Student: What stands out on this target, RlpA from Terriglobia (a probable endolytic peptidoglycan transglycosylase), is a tryptophan in the binding site. The binder is an 89-residue minibinder. Here are the starting sequences.

Target: MTPPVDGETGLASWYGHPYDGRQAADGEIYDMETMVAAHRTLPFQTRVLVENLDNGLSTEVRIIDRGPFVDGRIIDLSHAAAKQIALIGPGVAHVKLHLLSEPAQSTPAVFAVQVGAFADHANAVRLETQMRERFGAARIVRREGNPVLWRVLAGSAPTPEAAESLRADLDSRTFVVRIDDPSSN

Starting binder: DNEELYEKLWKILDDVMASGIEDPKEKAKELKEKLEKIEFPPEYAELAEETIEKLKKIADEEDDVDAEDVVFAAQIFWNHVYALKEKNQ

A model of the two together, with the target as the first chain:
């Protein structure tokens, strides 16, 4: 299920090494000492107030990256943002997201389902081929990191809810993701 | 000392995660085995135990494992090592 993002609750963590100094999904260099975060479906440059429900502290972040891709986690914060809400010590906190602003979008939103991630590119291509045959659309997205991951996205939908419906018959743990650079199926 | 341990852990994580091991179960096993060889001081003991157990679960999983699971386990471990290092400064 993909609940509405404004008011969404879930787990937050933070990310630093090896991503600090590498390109984030929006193309900018991730500096873990700036107030930024990763989210699966919010448009890049969205401003979000992150409320730590465990202690009542809040911080504002700008979305620059995609993820996390783990059940229960809804946002990964920079080191600086995590420090502001005293998340560094416990490592994980229960948070609530408050949407502050979204940038204007020049194209319609597109969503897909991440069905797997692989270090071996050939495995990603095999799954991509299967997903394209089954859903009519699929793509591979390269994630900078150590290791580099090849994330396979299946389907194409105009809303998170429609993308959620695509998950009904999938065998693996999956996540609804916004497609940031839509290309041909 | 603590600085020496911090740098040793950083190198272990970086080396295993950057290695040519592509199977996430095999990568989790490799990281687990390297961490099991470390004599952790008391302040790291709970973290080490939890991390090793998580990596064991990934390595022993009967179904396919997503590569993100190993990356996540490494991320959480490193975040806590970082936090312990900061606390002791």
């Amino acid at each position: 299920m993909t609940p509405p993002v404004d008011g969404e609750t879930g787990l937050a963590s933070w990310y630093g090494h090896p991503y600090d100094g590498r390109q984030a999904a929006d193309g900018e260099i991730y500096d873990m000492e700036t107030m930024v975060a990763a989210h699966r479906t919010l448009p890049f440059q969205t401003r979000v107030l992150v409320e730590n429900l465990d202690n009542g502290l809040s911080t504002e972040v700008r979305i620059i990256d995609r993820g996390p891709f783990v059940d229960g986690r809804i946002i990964d914060l920079s080191h600086a943002a995590a420090k502001q809400i005293a998340l560094i010590g416990p490592g994980v906190a229960h948070v609530k997201l408050h949407l502050l602003s979204e940038p204007a979008q020049s194209t319609p939103a597109v969503f897909a389902v991440q069905v797997g991630a692989f270090a071996d590119h050939a495995n990603a291509v095999r799954l991509e081929t299967q997903m394209r045959e089954r859903f009519g659309a699929a793509r591979i997205v390269r994630r900078e990191g150590n290791p580099v991951l090849w994330r396979v996205l299946a389907g194409s939908a105009p809303t998170p809810e429609a993308a959620e419906s695509l998950r009904a018959d999938l065998d693996s743990r999956t996540f609804v993701v916004r497609i940031d650079d839509p290309s041909s199926n | 000392d603590n600085e020496e341990l911090y740098e040793k852990l950083w190198k272990i994580l970086d080396d295993v995660m950057a290695s040519g091991i592509e199977d996430p179960k095999e990568k989790a096993k490799e990281l687990k085995e390297k961490l099991e060889k470390i004599e952790f001081p008391p302040e790291y003991a709970e973290l080490a135990e939890e991390t090793i157990e998580k990596l064991k679960k990934i390595a022993d999983e009967e179904d396919d494992v997503d590569a993100e699971d190993v990356v996540f386990a490494a991320q959480i471990f490193w975040n806590h090592v970082y936090a312990l290092k900061e606390k002791n400064q």

Tutor: That tryptophan is the target's W14. The binder's fourth helix lies over it, with N79 and Y82 packing there, while the first helix sits near the target's H17 and N146. Structures and outcomes alike are computed, not measured: every effect I report rests on how a structure prediction model scores the interface. The starting design is our first reference.

Student: The first mutant has A18->I on helix 1, D66->E in the loop before helix 4, and Y82->I and E86->D on helix 4. What did the old residues do?

Tutor: A18 only grazes the target's N146. D66 packs on the target's G116 and A117 and H-bonds to A117's backbone. Y82 packs on W14, M32 and H79, and E86 H-bonds to H79. With all four swaps, the mutant is far less likely to bind, by the model, and no trustworthy pose emerges. One possible reason is that isoleucine lacks tyrosine's aromatic ring, but the swaps can't be separated. The reference stays.

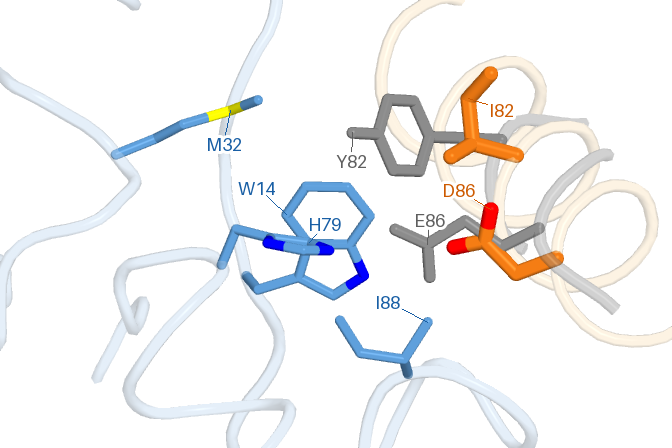
Y82->I and E86->D laid onto the earlier design's pose, with old side chains gray, new ones orange, and the target's W14, M32, H79 and I88 blue. Dashes in these pictures mark polar contacts in a single prediction; the text goes by what most predictions agree on, which may be fewer bonds.

Student: Next, on helix 4: A67->P, E68->D and Q75->I. A67 shares a backbone-backbone H-bond with the target's A117 and packs on F118. E68 packs on F69, A117 and L149 and forms a salt bridge with R151. Q75 H-bonds to W14's backbone.

Tutor: Computed binding goes down sharply, again without a reliable pose. Isoleucine can't make Q75's side-chain H-bond, which may contribute. The reference is unchanged.

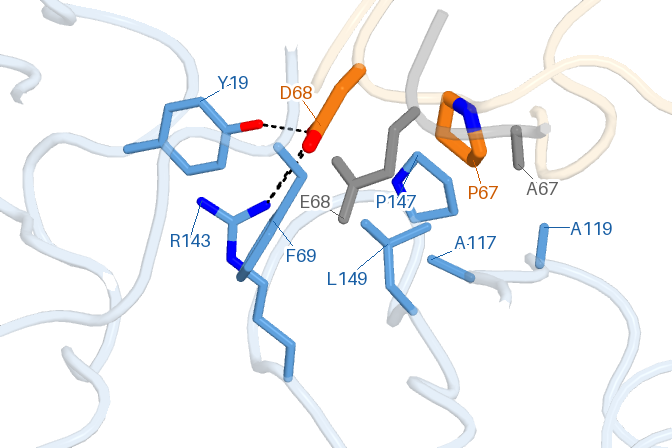
A67->P and E68->D, near the target's Y19, F69, A117, A119, R143, P147 and L149.

Student: What about E68->Q, Q75->E, I76->V and E86->D? The old E68, Q75 and E86 touch what you've described, and I76 brushes the target's S13, R73 and V92.

Tutor: This mutant is disfavored by the calculation, though less drastically. Q68 keeps its packing but loses the salt bridge, probably because glutamine is neutral. E75 now H-bonds to and packs on the target's Y19, V76 touches nothing steadily, and D86 only grazes H79. Nearby, D66 stops packing on A117. The reference stays.

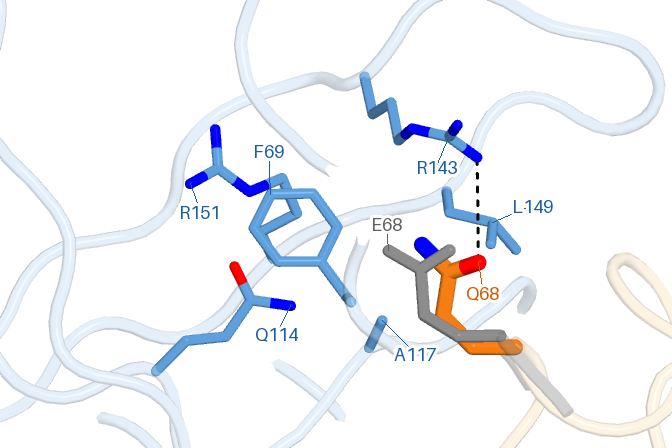
E68->Q, beside the target's F69, Q114, A117, R143, L149 and R151.

Student: Then F72->D and H80->F. F72 packs on the target's V70 and R73, and H80 H-bonds to P90's backbone.

Tutor: The pair is expected to be a stronger binder, so both swaps carry forward. D72 still packs on V70 and gains a salt bridge with R73, a plausible benefit of putting an acid by an arginine. F80 has no steady contact. Elsewhere, I21 gains packing on the target's A119 and P147, while E22 leaves D120 and A83 leaves I88. Neither swap was tested alone.

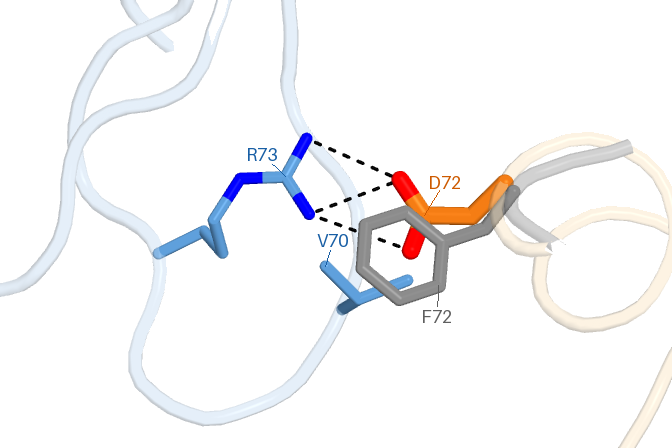
F72->D, beside the target's V70 and R73.

Student: On that new reference come W10->M and L13->T on helix 1, plus I76->M. W10 packs on the target's H17; the other two have no steady contact.

Tutor: Computed binding goes up again, and all three swaps are kept. M10 still packs on H17, T13 touches nothing, and M76 just reaches S13, R73, G91 and V92. D14 gains a backbone H-bond to N146 and E22 returns to D120, while I21 loses A119 and P147. These contacts don't clearly explain the gain.

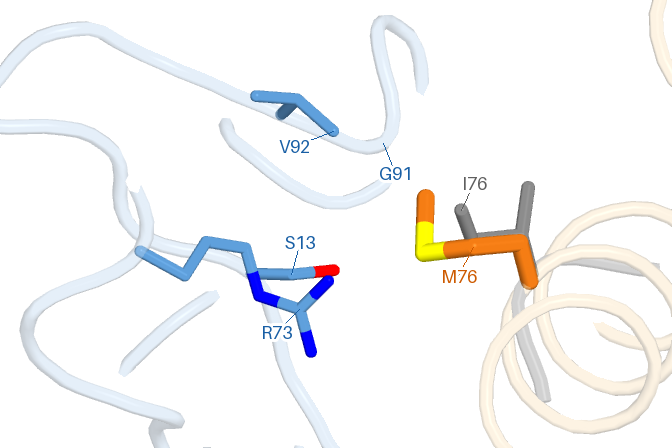
I76->M, near the target's S13, R73, G91 and V92.

Student: Now D14->S, E22->Q and N79->S. What are they replacing?

Tutor: D14's side chain H-bonds to and packs on the target's H17, and its backbone H-bonds to N146. E22, in a loop, packs on A119 and D120, despite sharing D120's negative charge. N79 packs on W14 and H-bonds to its backbone. The mutant is expected to be a much weaker binder. S14 and Q22 make only marginal contacts, and S79 packs on W14 without the H-bond. M17 and A18 also lose contacts with N146, though Y82 gains packing on H17. Serine's smaller, uncharged side chain may be a poor stand-in for D14. The reference stays.

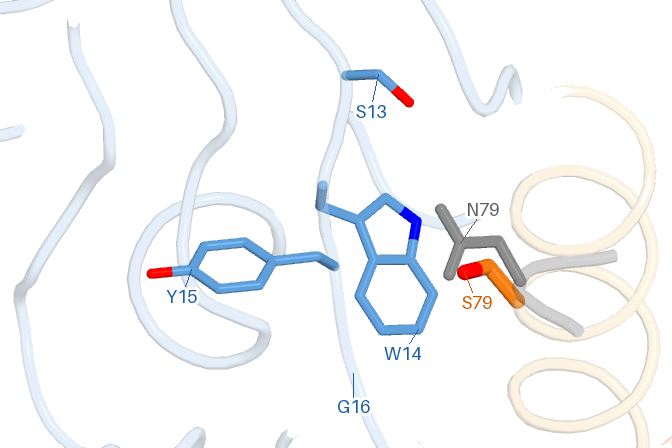
N79->S, near the target's S13, W14, Y15 and G16.

Student: And D14->Q with E86->G? Those would replace the contacts to H17 and N146, and the H-bond to H79.

Tutor: The calculation strongly disfavors it. Neither new residue holds a steady contact; glycine has no side chain with which to reach H79. M10 also leaves H17, M17 leaves P147, and A18 loses its backbone H-bond to N146. The reference is kept.

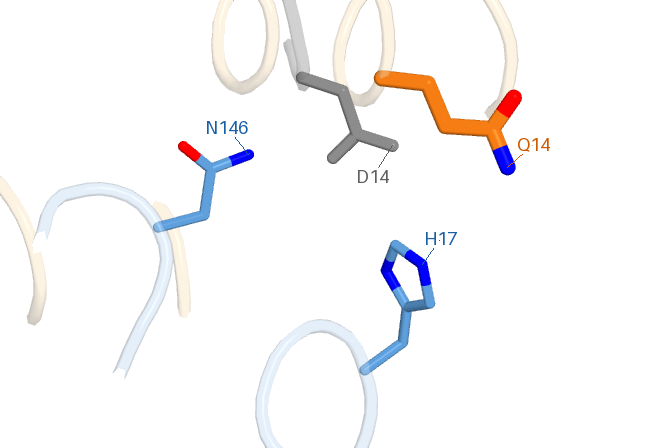
D14->Q, beside the target's H17 and N146.

Student: Try D14->E, E68->K and V71->Q. D14 is as before, E68 now also H-bonds to the target's Q114, and V71 packs on P147 and L149.

Tutor: By the model, this one is far less likely to bind. E14 loses D14's contacts. K68 packs on F69 and F175, but its positive charge can't pair with R151, a likely cost. Q71 keeps only L149. M17 and A18 lose their contacts around N146 and P147, while N79 gains an H-bond to S13. The reference stands.

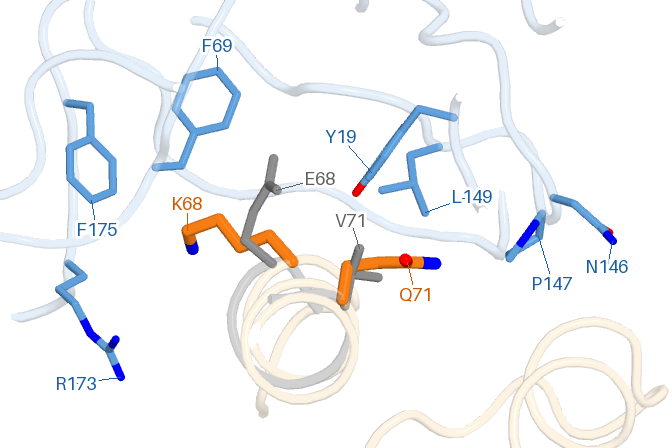
E68->K and V71->Q, near the target's Y19, F69, N146, P147, L149, R173 and F175.

Student: Next is A18->I with D72->N. A18 makes a backbone H-bond to the target's N146; D72 packs on V70 and salt-bridges R73.

Tutor: Computed binding goes down, plainly but not hugely. I18 merely brushes N146. N72 keeps V70 and H-bonds to R73, but neutral asparagine can't form the salt bridge, which may matter. I21 gains P147, while E22 loses D120 and V71 loses P147. No change to the reference.

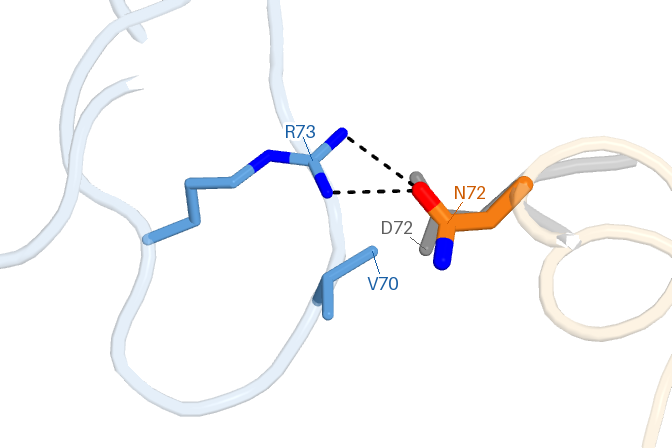
D72->N, beside the target's V70 and R73.

Student: M17->F and E22->I? M17 packs on the target's N146 and P147, E22 on A119 and D120.

Tutor: It is expected to be a far weaker binder. F17 keeps both partners, so its listed contacts don't explain the fall. I22 scarcely meets D120, D14 stops packing on H17, and A18 loses its backbone H-bond. The reference stays.

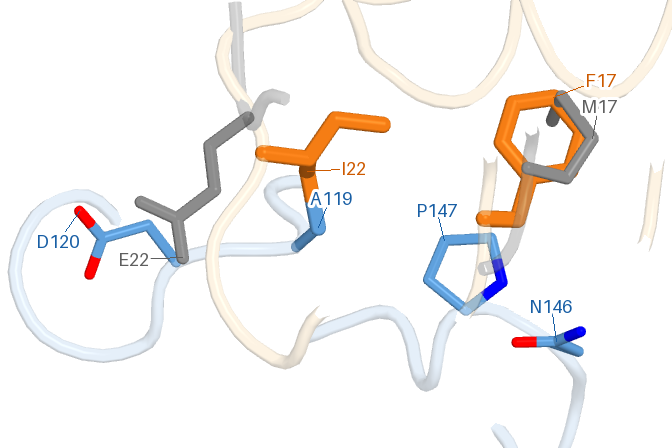
M17->F and E22->I, near the target's A119, D120, N146 and P147.

Student: How about A67->L, M76->H and Y82->E? They replace the backbone pairing with A117 and packing on F118, a marginal contact, and the packing on W14, M32 and H79.

Tutor: Computed binding is essentially level, so the swaps aren't adopted. L67 packs on F118, A119 and L149 but loses the backbone H-bond. H76 touches nothing steadily, and E82 keeps only W14. E22 gains an H-bond to D120's backbone and E86 packs on H79, while D66 and E68 lose some packing. Gains and losses may roughly cancel.

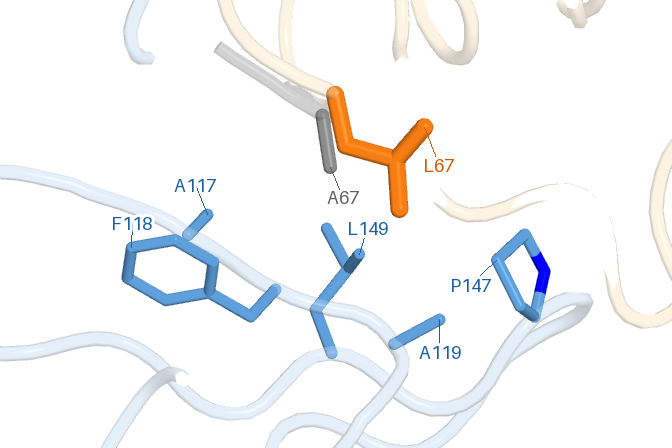
A67->L, near the target's A117, F118, A119, P147 and L149.

Student: Now D14->Q, E22->V, A67->L and N79->R, all at positions whose old contacts we've covered.

Tutor: The calculation disfavors this heavily. Q14 and V22 make only fleeting contacts, and L67 packs on A119 and L149. R79 H-bonds to S13 and packs on S13 and W14, but lies close to the target's R73, where like charges probably repel. Y82 gains H17; A18 loses its backbone H-bond and E68 loses L149. The reference remains.

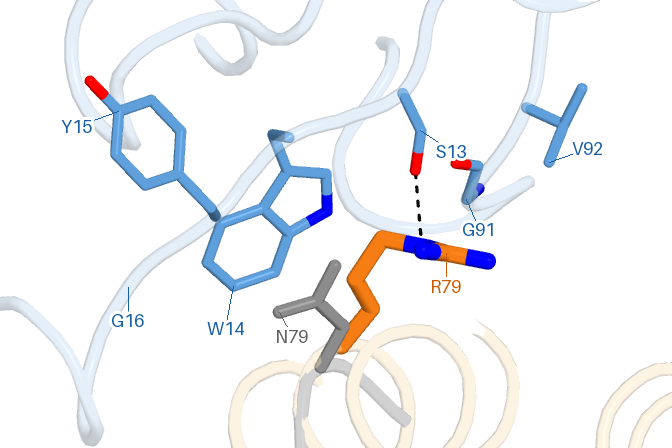
N79->R, near the target's S13, W14, Y15, G16, G91 and V92.

Student: D66->E, E68->Y, V71->Y and E86->D: again, the old contacts are familiar.

Tutor: Computed binding drops a long way. Y71 packs on Y19, G145, N146, P147 and L149 and adds several H-bonds, so extra contacts don't guarantee a better prediction. Y68 packs on F69 and L149 and H-bonds to F69's backbone, but has no negative charge to offer R151, a possible cost. E66 touches its strand weakly, while D86 keeps H79. D14, M17 and A18 lose contacts at N146 or P147. The reference stays.

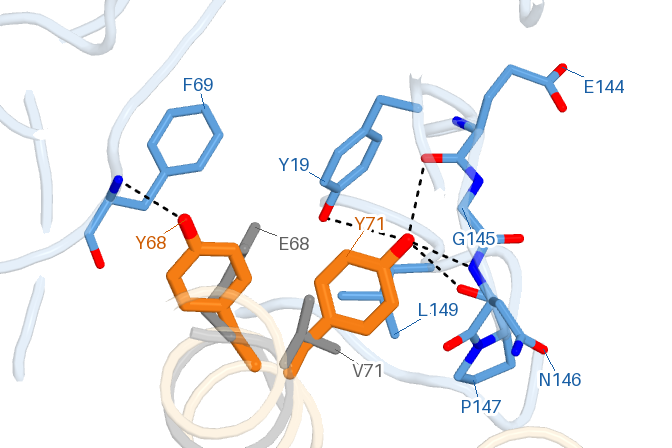
E68->Y and V71->Y, near the target's Y19, F69, E144, G145, N146, P147 and L149.

Student: Then E22->K, D64->P, D69->E and W78->Y. E22 sits on A119 and D120, D64 touches nothing steadily, D69 salt-bridges the target's R173, and W78 packs on H17 and P18.

Tutor: This mutant is more likely to bind, by the model, and all four swaps carry forward. K22 keeps its packing and replaces a like charge near D120 with an opposite one, a plausible help. E69 keeps the salt bridge, Y78 keeps H17 and P18, and P64 remains without contact. The credit can't be divided.

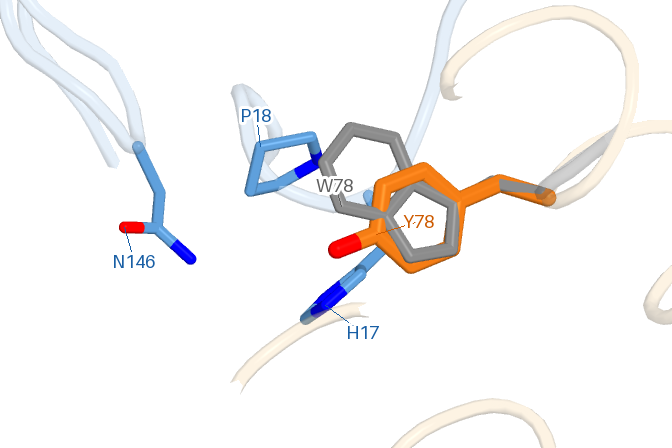
W78->Y, beside the target's H17, P18 and N146.

Student: On that reference: A18->L, E68->R, Y78->T and Y82->K. They replace the backbone H-bond to N146, the contacts with F69, A117, Q114 and R151, the packing on H17 and P18, and the packing on W14, M32 and H79.

Tutor: It is expected to be a much weaker binder, with no dependable pose. R68 would bring positive charge towards R151, a likely problem, though four swaps changed together. The reference holds.

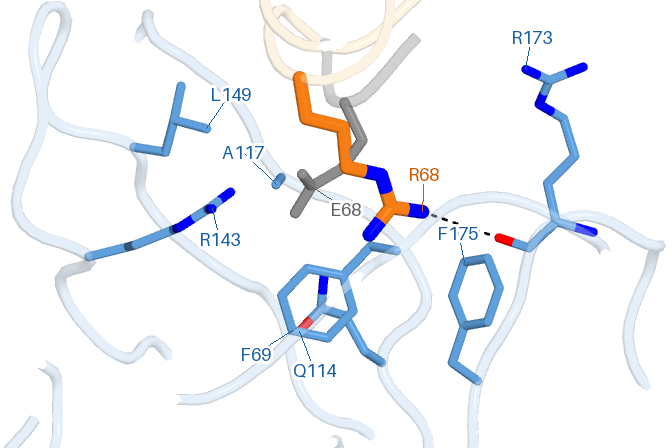
E68->R, near the target's F69, Q114, A117, R143, L149, R173 and F175.

Student: So which design finishes on top?

Tutor: The mutant with K22, P64, E69 and Y78, built on the earlier gains. Its computed binding is far above the starting design's.

Final binder: DNEELYEKLMKITDDVMASGIKDPKEKAKELKEKLEKIEFPPEYAELAEETIEKLKKIADEEDPVDAEEVVDAAQMFYNFVYALKEKNQ

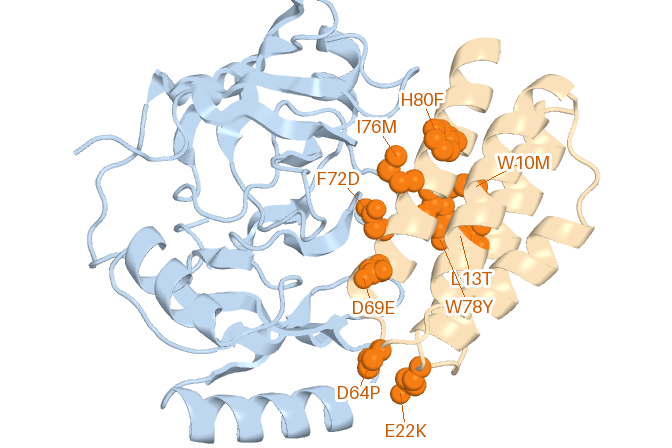
The whole final complex, target pale blue and binder pale orange, with side chains that differ from the start as orange spheres.

Student: What does this target want from a binder?

Tutor: The predictions favor acids facing its arginines: E68 for R151, E69 for R173, D72 for R73. At 68, every replacement tried, D, Q, K, Y or R, sits in a losing mutant. D14 looks just as particular, since S, Q and even E come with large drops. Around W14, they favor N79, and an aromatic Y82, though Y82->E came out level in one combination. Y78 suits H17 and P18. K22 suits D120, and small A18 and modest, nonpolar V71 appear to fit near N146 and P147.

As for what to avoid, the predictions speak against positive charge at 68 or 79, and bulkier residues at 18. A67 is less clear: leucine was level once and part of a large drop once. Most swaps were tested together, so these are leanings, and whether any of these designs really binds is unknown.